Client: I have a 64-residue minibinder aimed at an SCP2 domain-containing protein from Bacillaceae.

The target is: MIEAVKTFLVKIKEQGHVLPLIHQADVQINLRCEEQTIQLMIKNGTIMSLQNSEAQPTKYEITGTPAAMKKLLEGTEWLRVLEQQRQLKVTAPLRTTLLLESLFFLTKAQNHPLAKII

The starting design is: MSSKEKRRARLAKRLIELLIQLLDVLKNYPPTEEEVGNLSDEEVQSKLRRHRSIVEQLQDVVNQ

In silico complex, binder last:
């Protein structure tokens, strides 16, 4: 999970089409997979991951299998589809869930930035 | 202006239009679960379909 999160953070920062979503957001959510928890934070126009003592308390989380988390972070499947298939469980307000779905789906870790038209 | 520059300009304009629409949809969703609960099932599904449609169109523009 940590490597998929790192790759996602690199890709999202390079993609101008998602930057406006980041600038409008204020989100804290825990990504929980087996023994690993990573907090995703979007604040002040910045997106980052936090672990352990750096993480802030929040009741919002996405919990799932390693395979489902990988699909989510790579943008190969919709967050709500993974939830409907019970591969992920989302505990968050609907607005936050849809914002995150937009970010994950529009950010593709395997895409090459040079092939994009802005 | 070359045809490549015209195509790039059309795609950039479309991208900006879709981003504005996406931000509008996300802002207009009720901020609380209580407010979502006041909508009928059809109203909720209509909003979810609009959100998905906008995101799909954005992805199509980005992939061109």
């Amino acid at each position: 999970m940590i490597e998929a999160v790192k790759t996602f953070l690199v890709k999202i920062k390079e993609q101008g089409h998602v930057l406006p979503l980041i600038h409008q957001a204020d989100v804290q959510i825990n990504l929980r997979c087996e023994e690993q928890t990573i907090q995703l934070m979007i604040k002040n126009g910045t997106i980052m991951s936090l672990q352990n003592s750096e993480a802030q308390p929040t009741k919002y989380e996405i919990t799932g299998t390693p395979a489902a988390m990988k699909k989510l972070l790579e943008g190969t499947e919709w967050l709500r589809v993974l939830e409907q298939q019970r591969q992920l469980k989302v505990t968050a307000p609907l607005r936050t869930t849809l914002l995150l779905e937009s970010l994950f789906f529009l950010t593709k870790a395997q895409n090459h930035p040079l092939a994009k038209i802005i | 202006m070359s045809s490549k520059e015209k195509r790039r300009a059309r795609l950039a304009k479309r991208l900006i239009e879709l981003l504005i629409q996406l931000l509008d949809v996300l802002k207009n969703y009720p901020p609380t679960e209580e407010e979502v609960g006041n909508l009928s099932d059809e109203e909720v599904q209509s909003k979810l379909r609009r959100h998905r449609s906008i995101v799909e169109q954005l992805q199509d523009v980005v992939n061109q």

How does it sit?

Consultant: The structures and binding effects here all come from computation, not measurement. Binder helix 1 lays L15, L19, L22, L23 and L26 across a surface that includes target H17, P20, L21, L98 and L99. The following loop and helix 2 meet target L94 and R95. Helix 3 runs along target W78, R80, L98, F105 and L106, with binder H51 hydrogen-bonding to target R80, S102 and the L98 backbone.

Client: Take L19T/V55Y first. Binder L19 rests on target H17, and V55 against target W78, F105 and L106.

Consultant: This mutant is a poorer predicted binder, with no reliable placement on the target. Threonine may give up hydrophobic contact, or tyrosine may crowd a space suited to valine, but their effects cannot be separated.

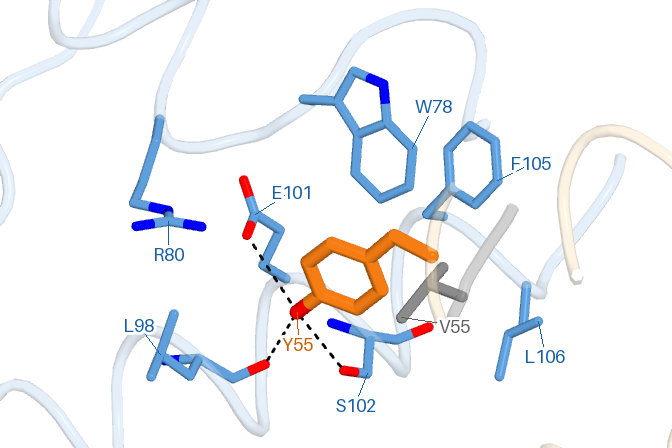
V55Y near target W78, F105 and L106, with the old side chain gray, the new one orange and target residues blue. The close-ups each come from a single predicted structure, whose polar contacts are dashed; the text counts only contacts that most of the models share.

Client: What about A12G/L19F? Binder A12 has no consistent contact, and L19 again starts on target H17.

Consultant: Predicted binding is about the same, so the starting design stays. The phenylalanine keeps target H17 and also reaches P20, L21 and L106. That wider contact may be worth little, or glycine may offset it by loosening the helix.

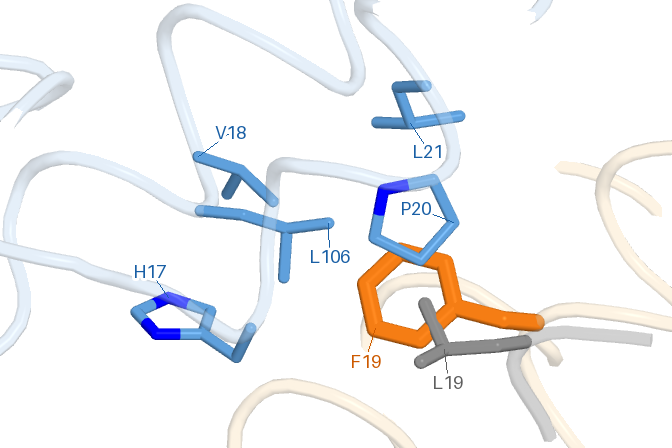
L19F beside target H17, P20, L21 and L106.

Client: In binder helix 2, E33 only grazes target A92. What does E33D do?

Consultant: It gives a predicted gain and becomes the best design so far. The aspartate hydrogen-bonds to the backbone of target L94, a residue that binder L48 now touches too. Being one carbon shorter probably puts the carboxylate in a better position to meet that backbone.

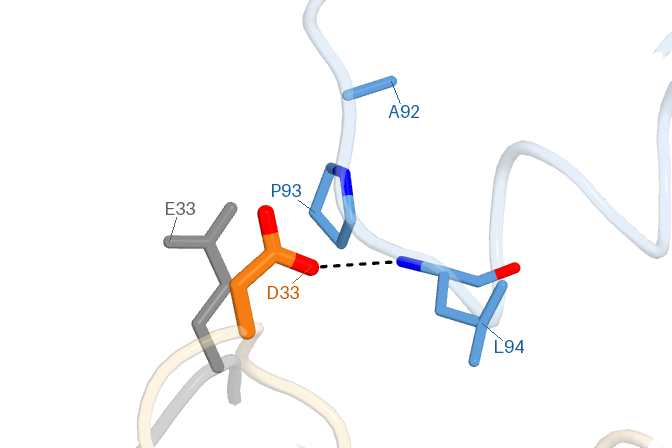
E33D beside target A92, P93 and L94.

Client: On that background, how does L58I/N63S fare? Both are in helix 3, where L58 contacts target L106 and N63 brushes target A109.

Consultant: The modelled interaction gets stronger, so both mutations are carried forward with E33D. Isoleucine still contacts target L106, serine has no regular partner, and binder V62 loses contact with target A109. The contacts do not explain the gain, and neither mutation can be credited alone.

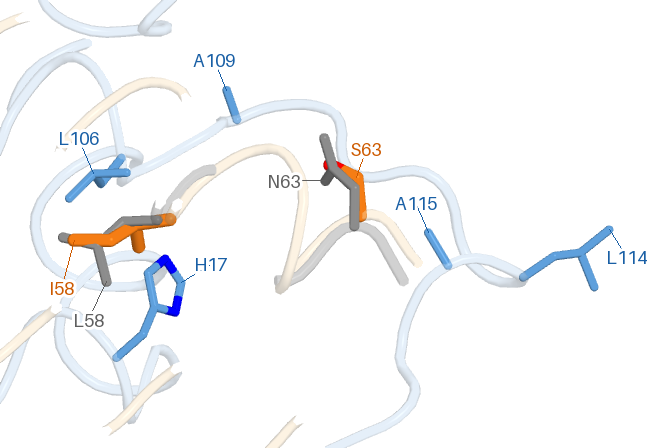
L58I/N63S with target H17, L106 and A109.

Client: L23 in binder helix 1 lies against target P20, L21 and Q24. What happens with L23I?

Consultant: Expected affinity is essentially unchanged, and the mutation is not kept. Isoleucine loses target L21, while contacts appear elsewhere, including a hydrogen bond from binder K27 to target Q24. This patch seems to accept either hydrophobic shape.

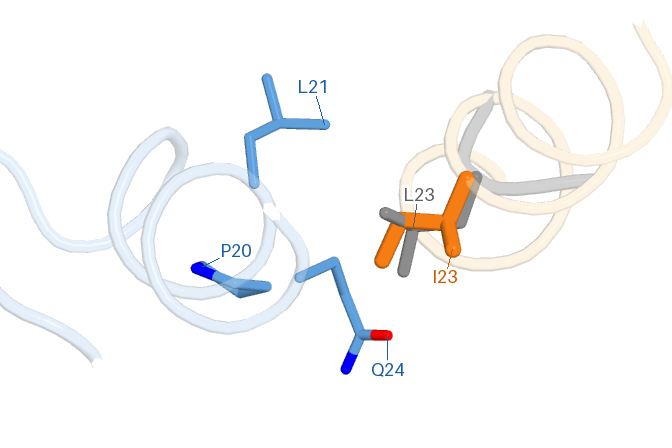
L23I against target P20, L21 and Q24.

Client: And R8I? Early in helix 1, R8 leans on target I117 and hydrogen-bonds to its backbone.

Consultant: That is expected to reduce affinity. Isoleucine only skims target L114, and its side chain cannot make the hydrogen bond. Arginine's reach and polar tip probably help hold this end of the target.

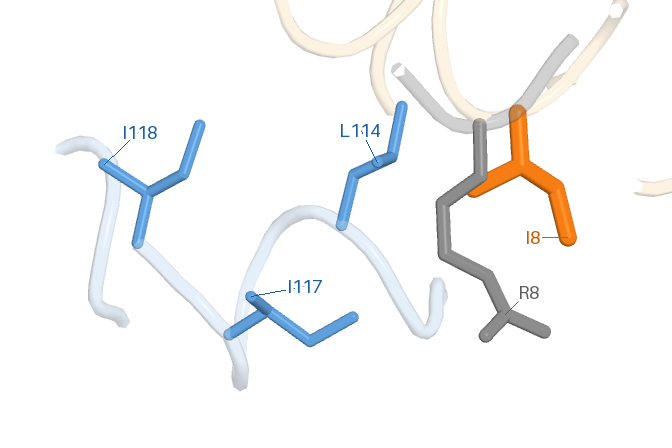
R8I near target L114, I117 and I118.

Client: Consider L26E/V62Y. Binder L26 sits on target L98 and L99, with a backbone hydrogen bond to target R95. V62, in helix 3, touches target H17.

Consultant: Predicted binding is far weaker, and no dependable bound arrangement emerges. Putting a charge against two leucines is a plausible cause, though the bulky tyrosine could also contribute.

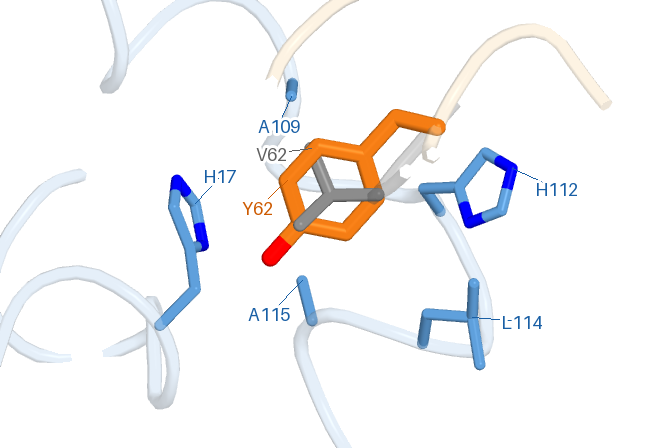
V62Y near target H17, A109, H112 and L114.

Client: Binder R52, in the middle of helix 3, rests on target W78. How does R52P compare?

Consultant: It is a large predicted loss, leaving the binder's placement uncertain. Proline lacks the backbone hydrogen that a helix needs, so it probably distorts a stretch carrying several interface residues.

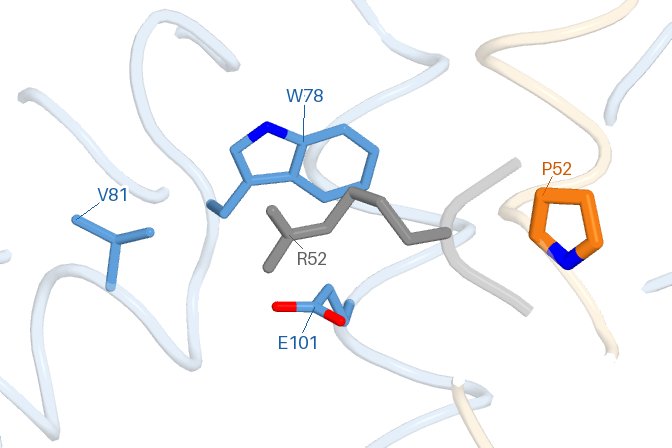
R52P laid onto the earlier design's pose, near target W78, V81 and E101.

Client: Its neighbour H51 touches target L98 and E101, and hydrogen-bonds to target S102 and the L98 backbone. What about H51N?

Consultant: The mutant is a much poorer predicted binder. Asparagine keeps the bond to target S102 but loses the backbone bond and the packing. It is probably too small to do everything the histidine ring does.

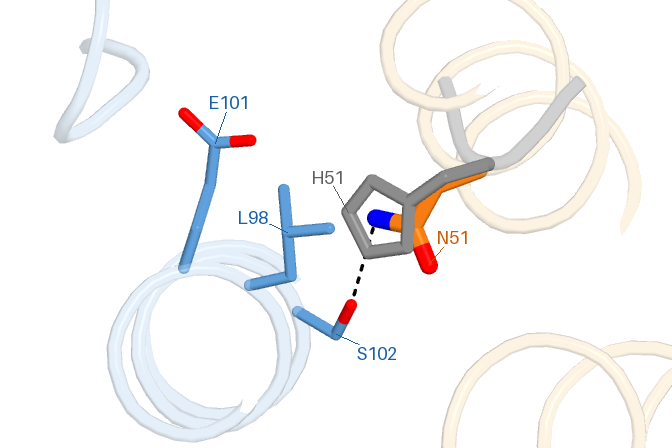
H51N with target L98, E101 and S102.

Client: And H51R, replacing the same histidine among target L98, E101 and S102?

Consultant: The modelled interaction gets far weaker here too. Arginine touches target L98, bonds to S102 and even forms a salt bridge with E101, yet it also lacks the bond to the target backbone. Together, these mutants suggest that histidine's shape and bonding geometry matter more than polarity or charge alone.

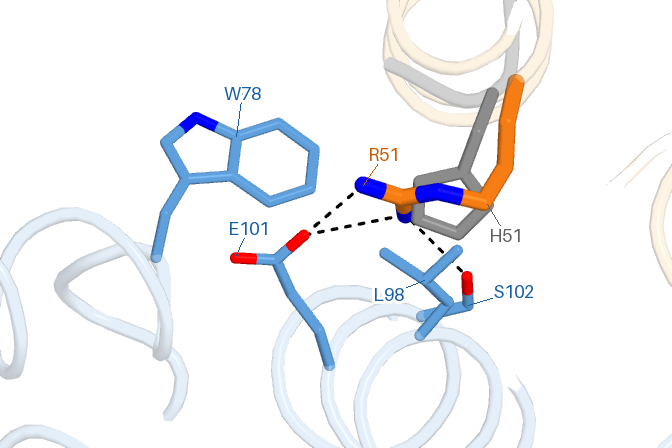
H51R with target W78, L98, E101 and S102.

Client: Returning to binder R52 and its contact with target W78, what does R52L give?

Consultant: Predicted binding is weaker, though the drop is smaller than with proline. Leucine touches target W78 and R80, while binder L48 loses target L94. Leucine suits a helix, so the cost may lie in removing a positive charge near target E101.

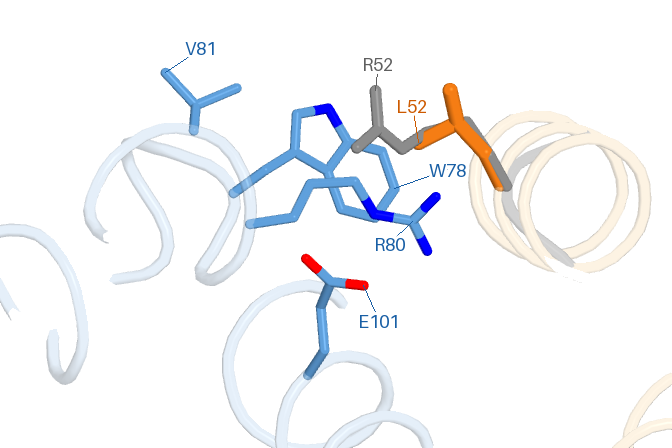
R52L near target W78, R80, V81 and E101.

Client: What about V62Q, where the binder's valine touches target H17?

Consultant: It comes out as a predicted loss. Glutamine hydrogen-bonds to target H17 and the L106 backbone, and reaches target H112, so the contacts alone do not explain it. Those bonds may fail to repay the cost of taking a flexible, polar side chain out of water.

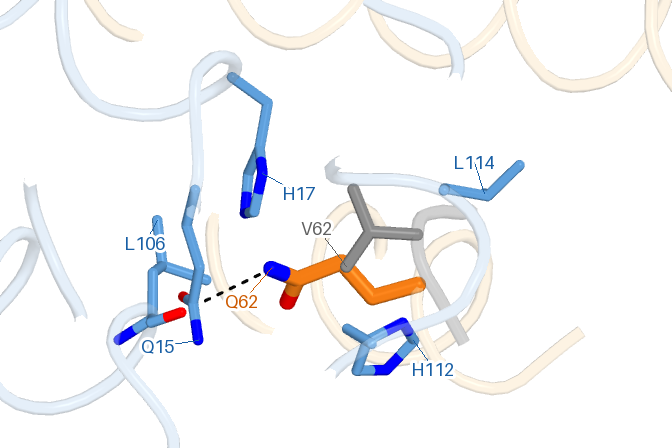
V62Q among target H17, L106 and H112.

Client: L48 in binder helix 3 nestles against target R80, L94 and L98. How does L48F do?

Consultant: It is a poorer predicted binder than the best design so far. Phenylalanine meets the same target residues, which suggests that its broad, rigid ring fits them less comfortably than leucine does.

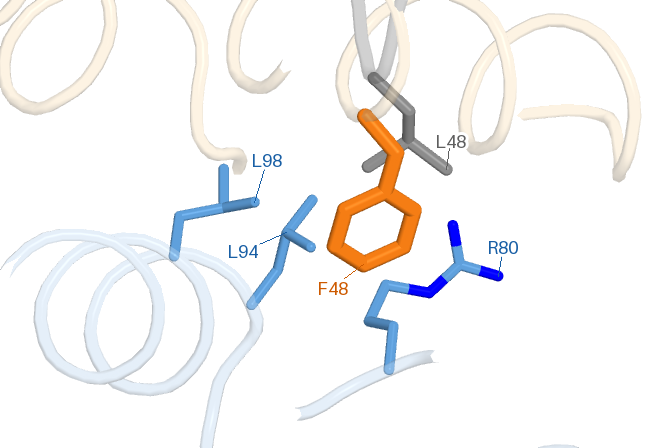
L48F against target R80, L94 and L98.

Client: And L15Q/L48Y? Binder L15 lies on target H17, and L48 has those same partners.

Consultant: This pair is expected to reduce affinity greatly, although both positions keep their partners. Tyrosine may share phenylalanine's difficulty in fitting, and glutamine may weaken a hydrophobic contact on helix 1. How the loss divides between them is unknown.

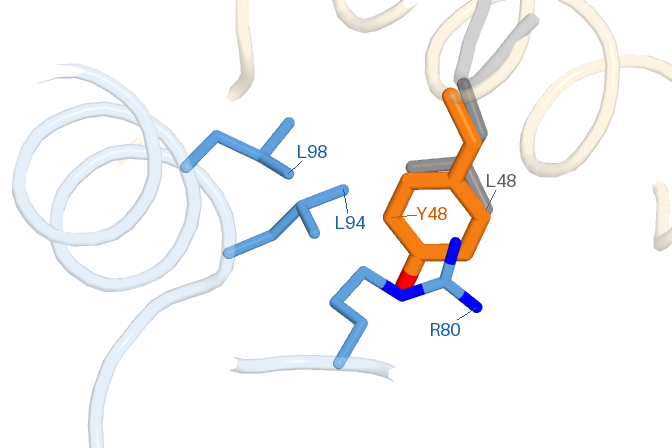
L48Y against target R80, L94 and L98.

Client: R7 in binder helix 1 makes no lasting contact with the target. What does R7K change?

Consultant: Predicted binding stays about level, and the mutation is left behind. Lysine finds no stable partner either, as seems reasonable for a swap that preserves charge outside the interface.

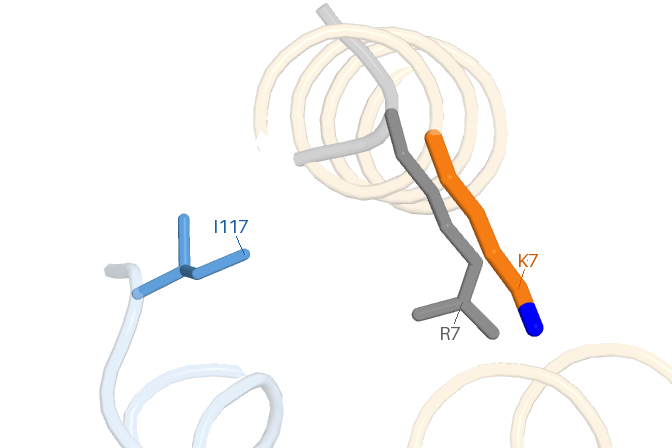
R7K with target I117.

Client: How about V36M/H51I? V36 in helix 2 touches target L94, and H51 has its network with target L98, E101 and S102.

Consultant: The predicted loss is large, and there is no trustworthy pose to inspect. Isoleucine cannot make histidine's side-chain hydrogen bonds, which fits the other mutations at that position, but methionine may add to the damage.

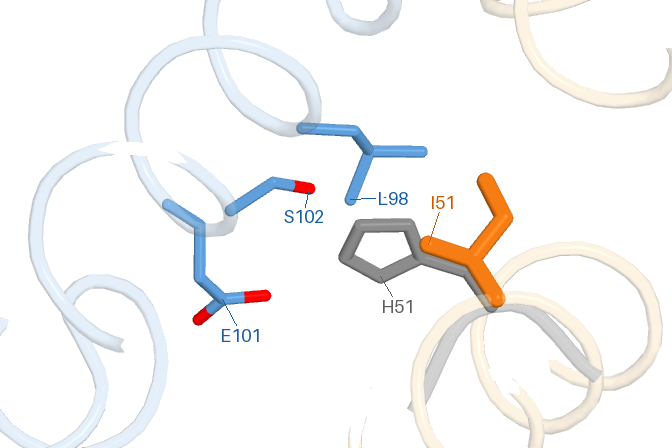
H51I laid onto the earlier design's pose, near target L98, E101 and S102.

Client: In the best design so far, the loop residue Y29 contacts target L98. What happens with Y29F?

Consultant: Predicted binding is much stronger, making this the new best design so far. Phenylalanine lies against target L94, R95 and L98, and its backbone hydrogen-bonds to R95. Binder D33 touches target P93 and regains its bond to the L94 backbone, which comes and goes between variants. Binder R52 forms a salt bridge with target E101. The mutation removes only a hydroxyl, which probably lets the ring settle better into a largely nonpolar patch.

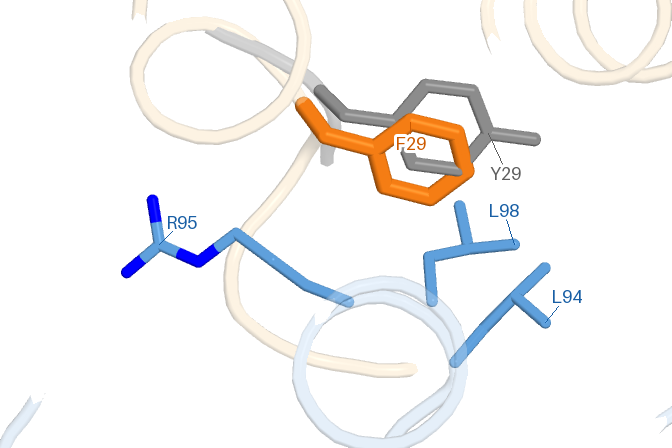
Y29F with target L94, R95 and L98.

Client: With that carried forward, what about V55E/I58T? In helix 3, V55 touches target W78 and L106, and I58 also meets target L106.

Consultant: The modelled interaction gets much weaker. Glutamate gains a salt bridge with target R80 and hydrogen bonds to target S102, but leaves L106 and sits near the target's negative E101. Threonine still touches target L106. Charge repulsion and poorer hydrophobic cover probably outweigh the new bonds, though neither mutation is isolated.

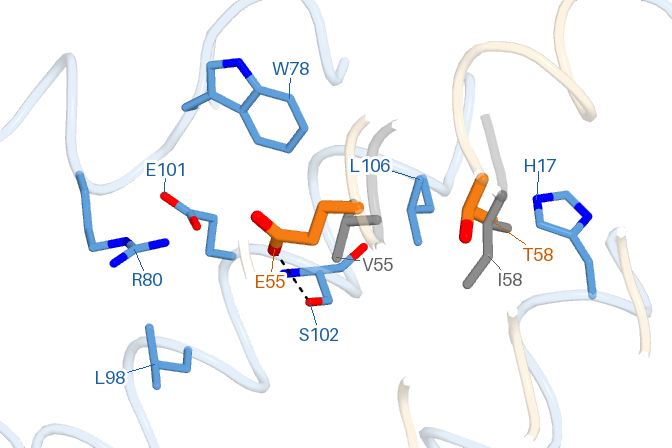
V55E/I58T among target W78, R80, E101, S102 and L106.

Client: Which design is best overall?

Consultant: The one carrying Y29F/E33D/L58I/N63S, a far better predicted binder than the start, with a confidently modelled interface.

Its sequence is: MSSKEKRRARLAKRLIELLIQLLDVLKNFPPTDEEVGNLSDEEVQSKLRRHRSIVEQIQDVVSQ

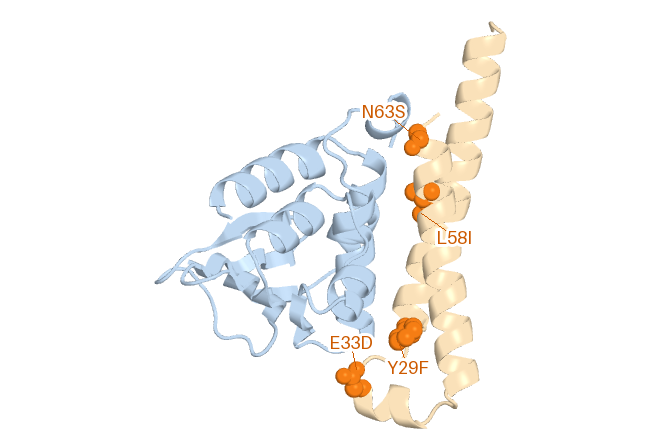
The whole final complex, with the target pale blue, the binder pale orange and side chains that differ from the start as orange spheres.

Client: So what does this target want from a binder?

Consultant: The predictions favor closely fitting hydrophobic side chains around a few well-placed polar ones. Around target L94 and L98, that means phenylalanine at binder position 29, leucine at 48 and a short aspartate at 33 to meet the target backbone. Histidine is preferred at binder position 51, where it links target S102 and the L98 backbone. Arginine suits position 52, beside target W78 and E101, and position 8, beside target I117.

The helix 1 leucines and binder V55, I58 and V62 supply much of the remaining nonpolar surface. The predictions favor keeping them hydrophobic, although much of that evidence comes from paired mutations. They argue against proline within helix 3, aromatic rings at 48, glutamine at 62 and probably negative charge at 26 or 55. Extra hydrogen bonds or salt bridges do not ensure stronger predicted binding when they replace a side chain that already fits.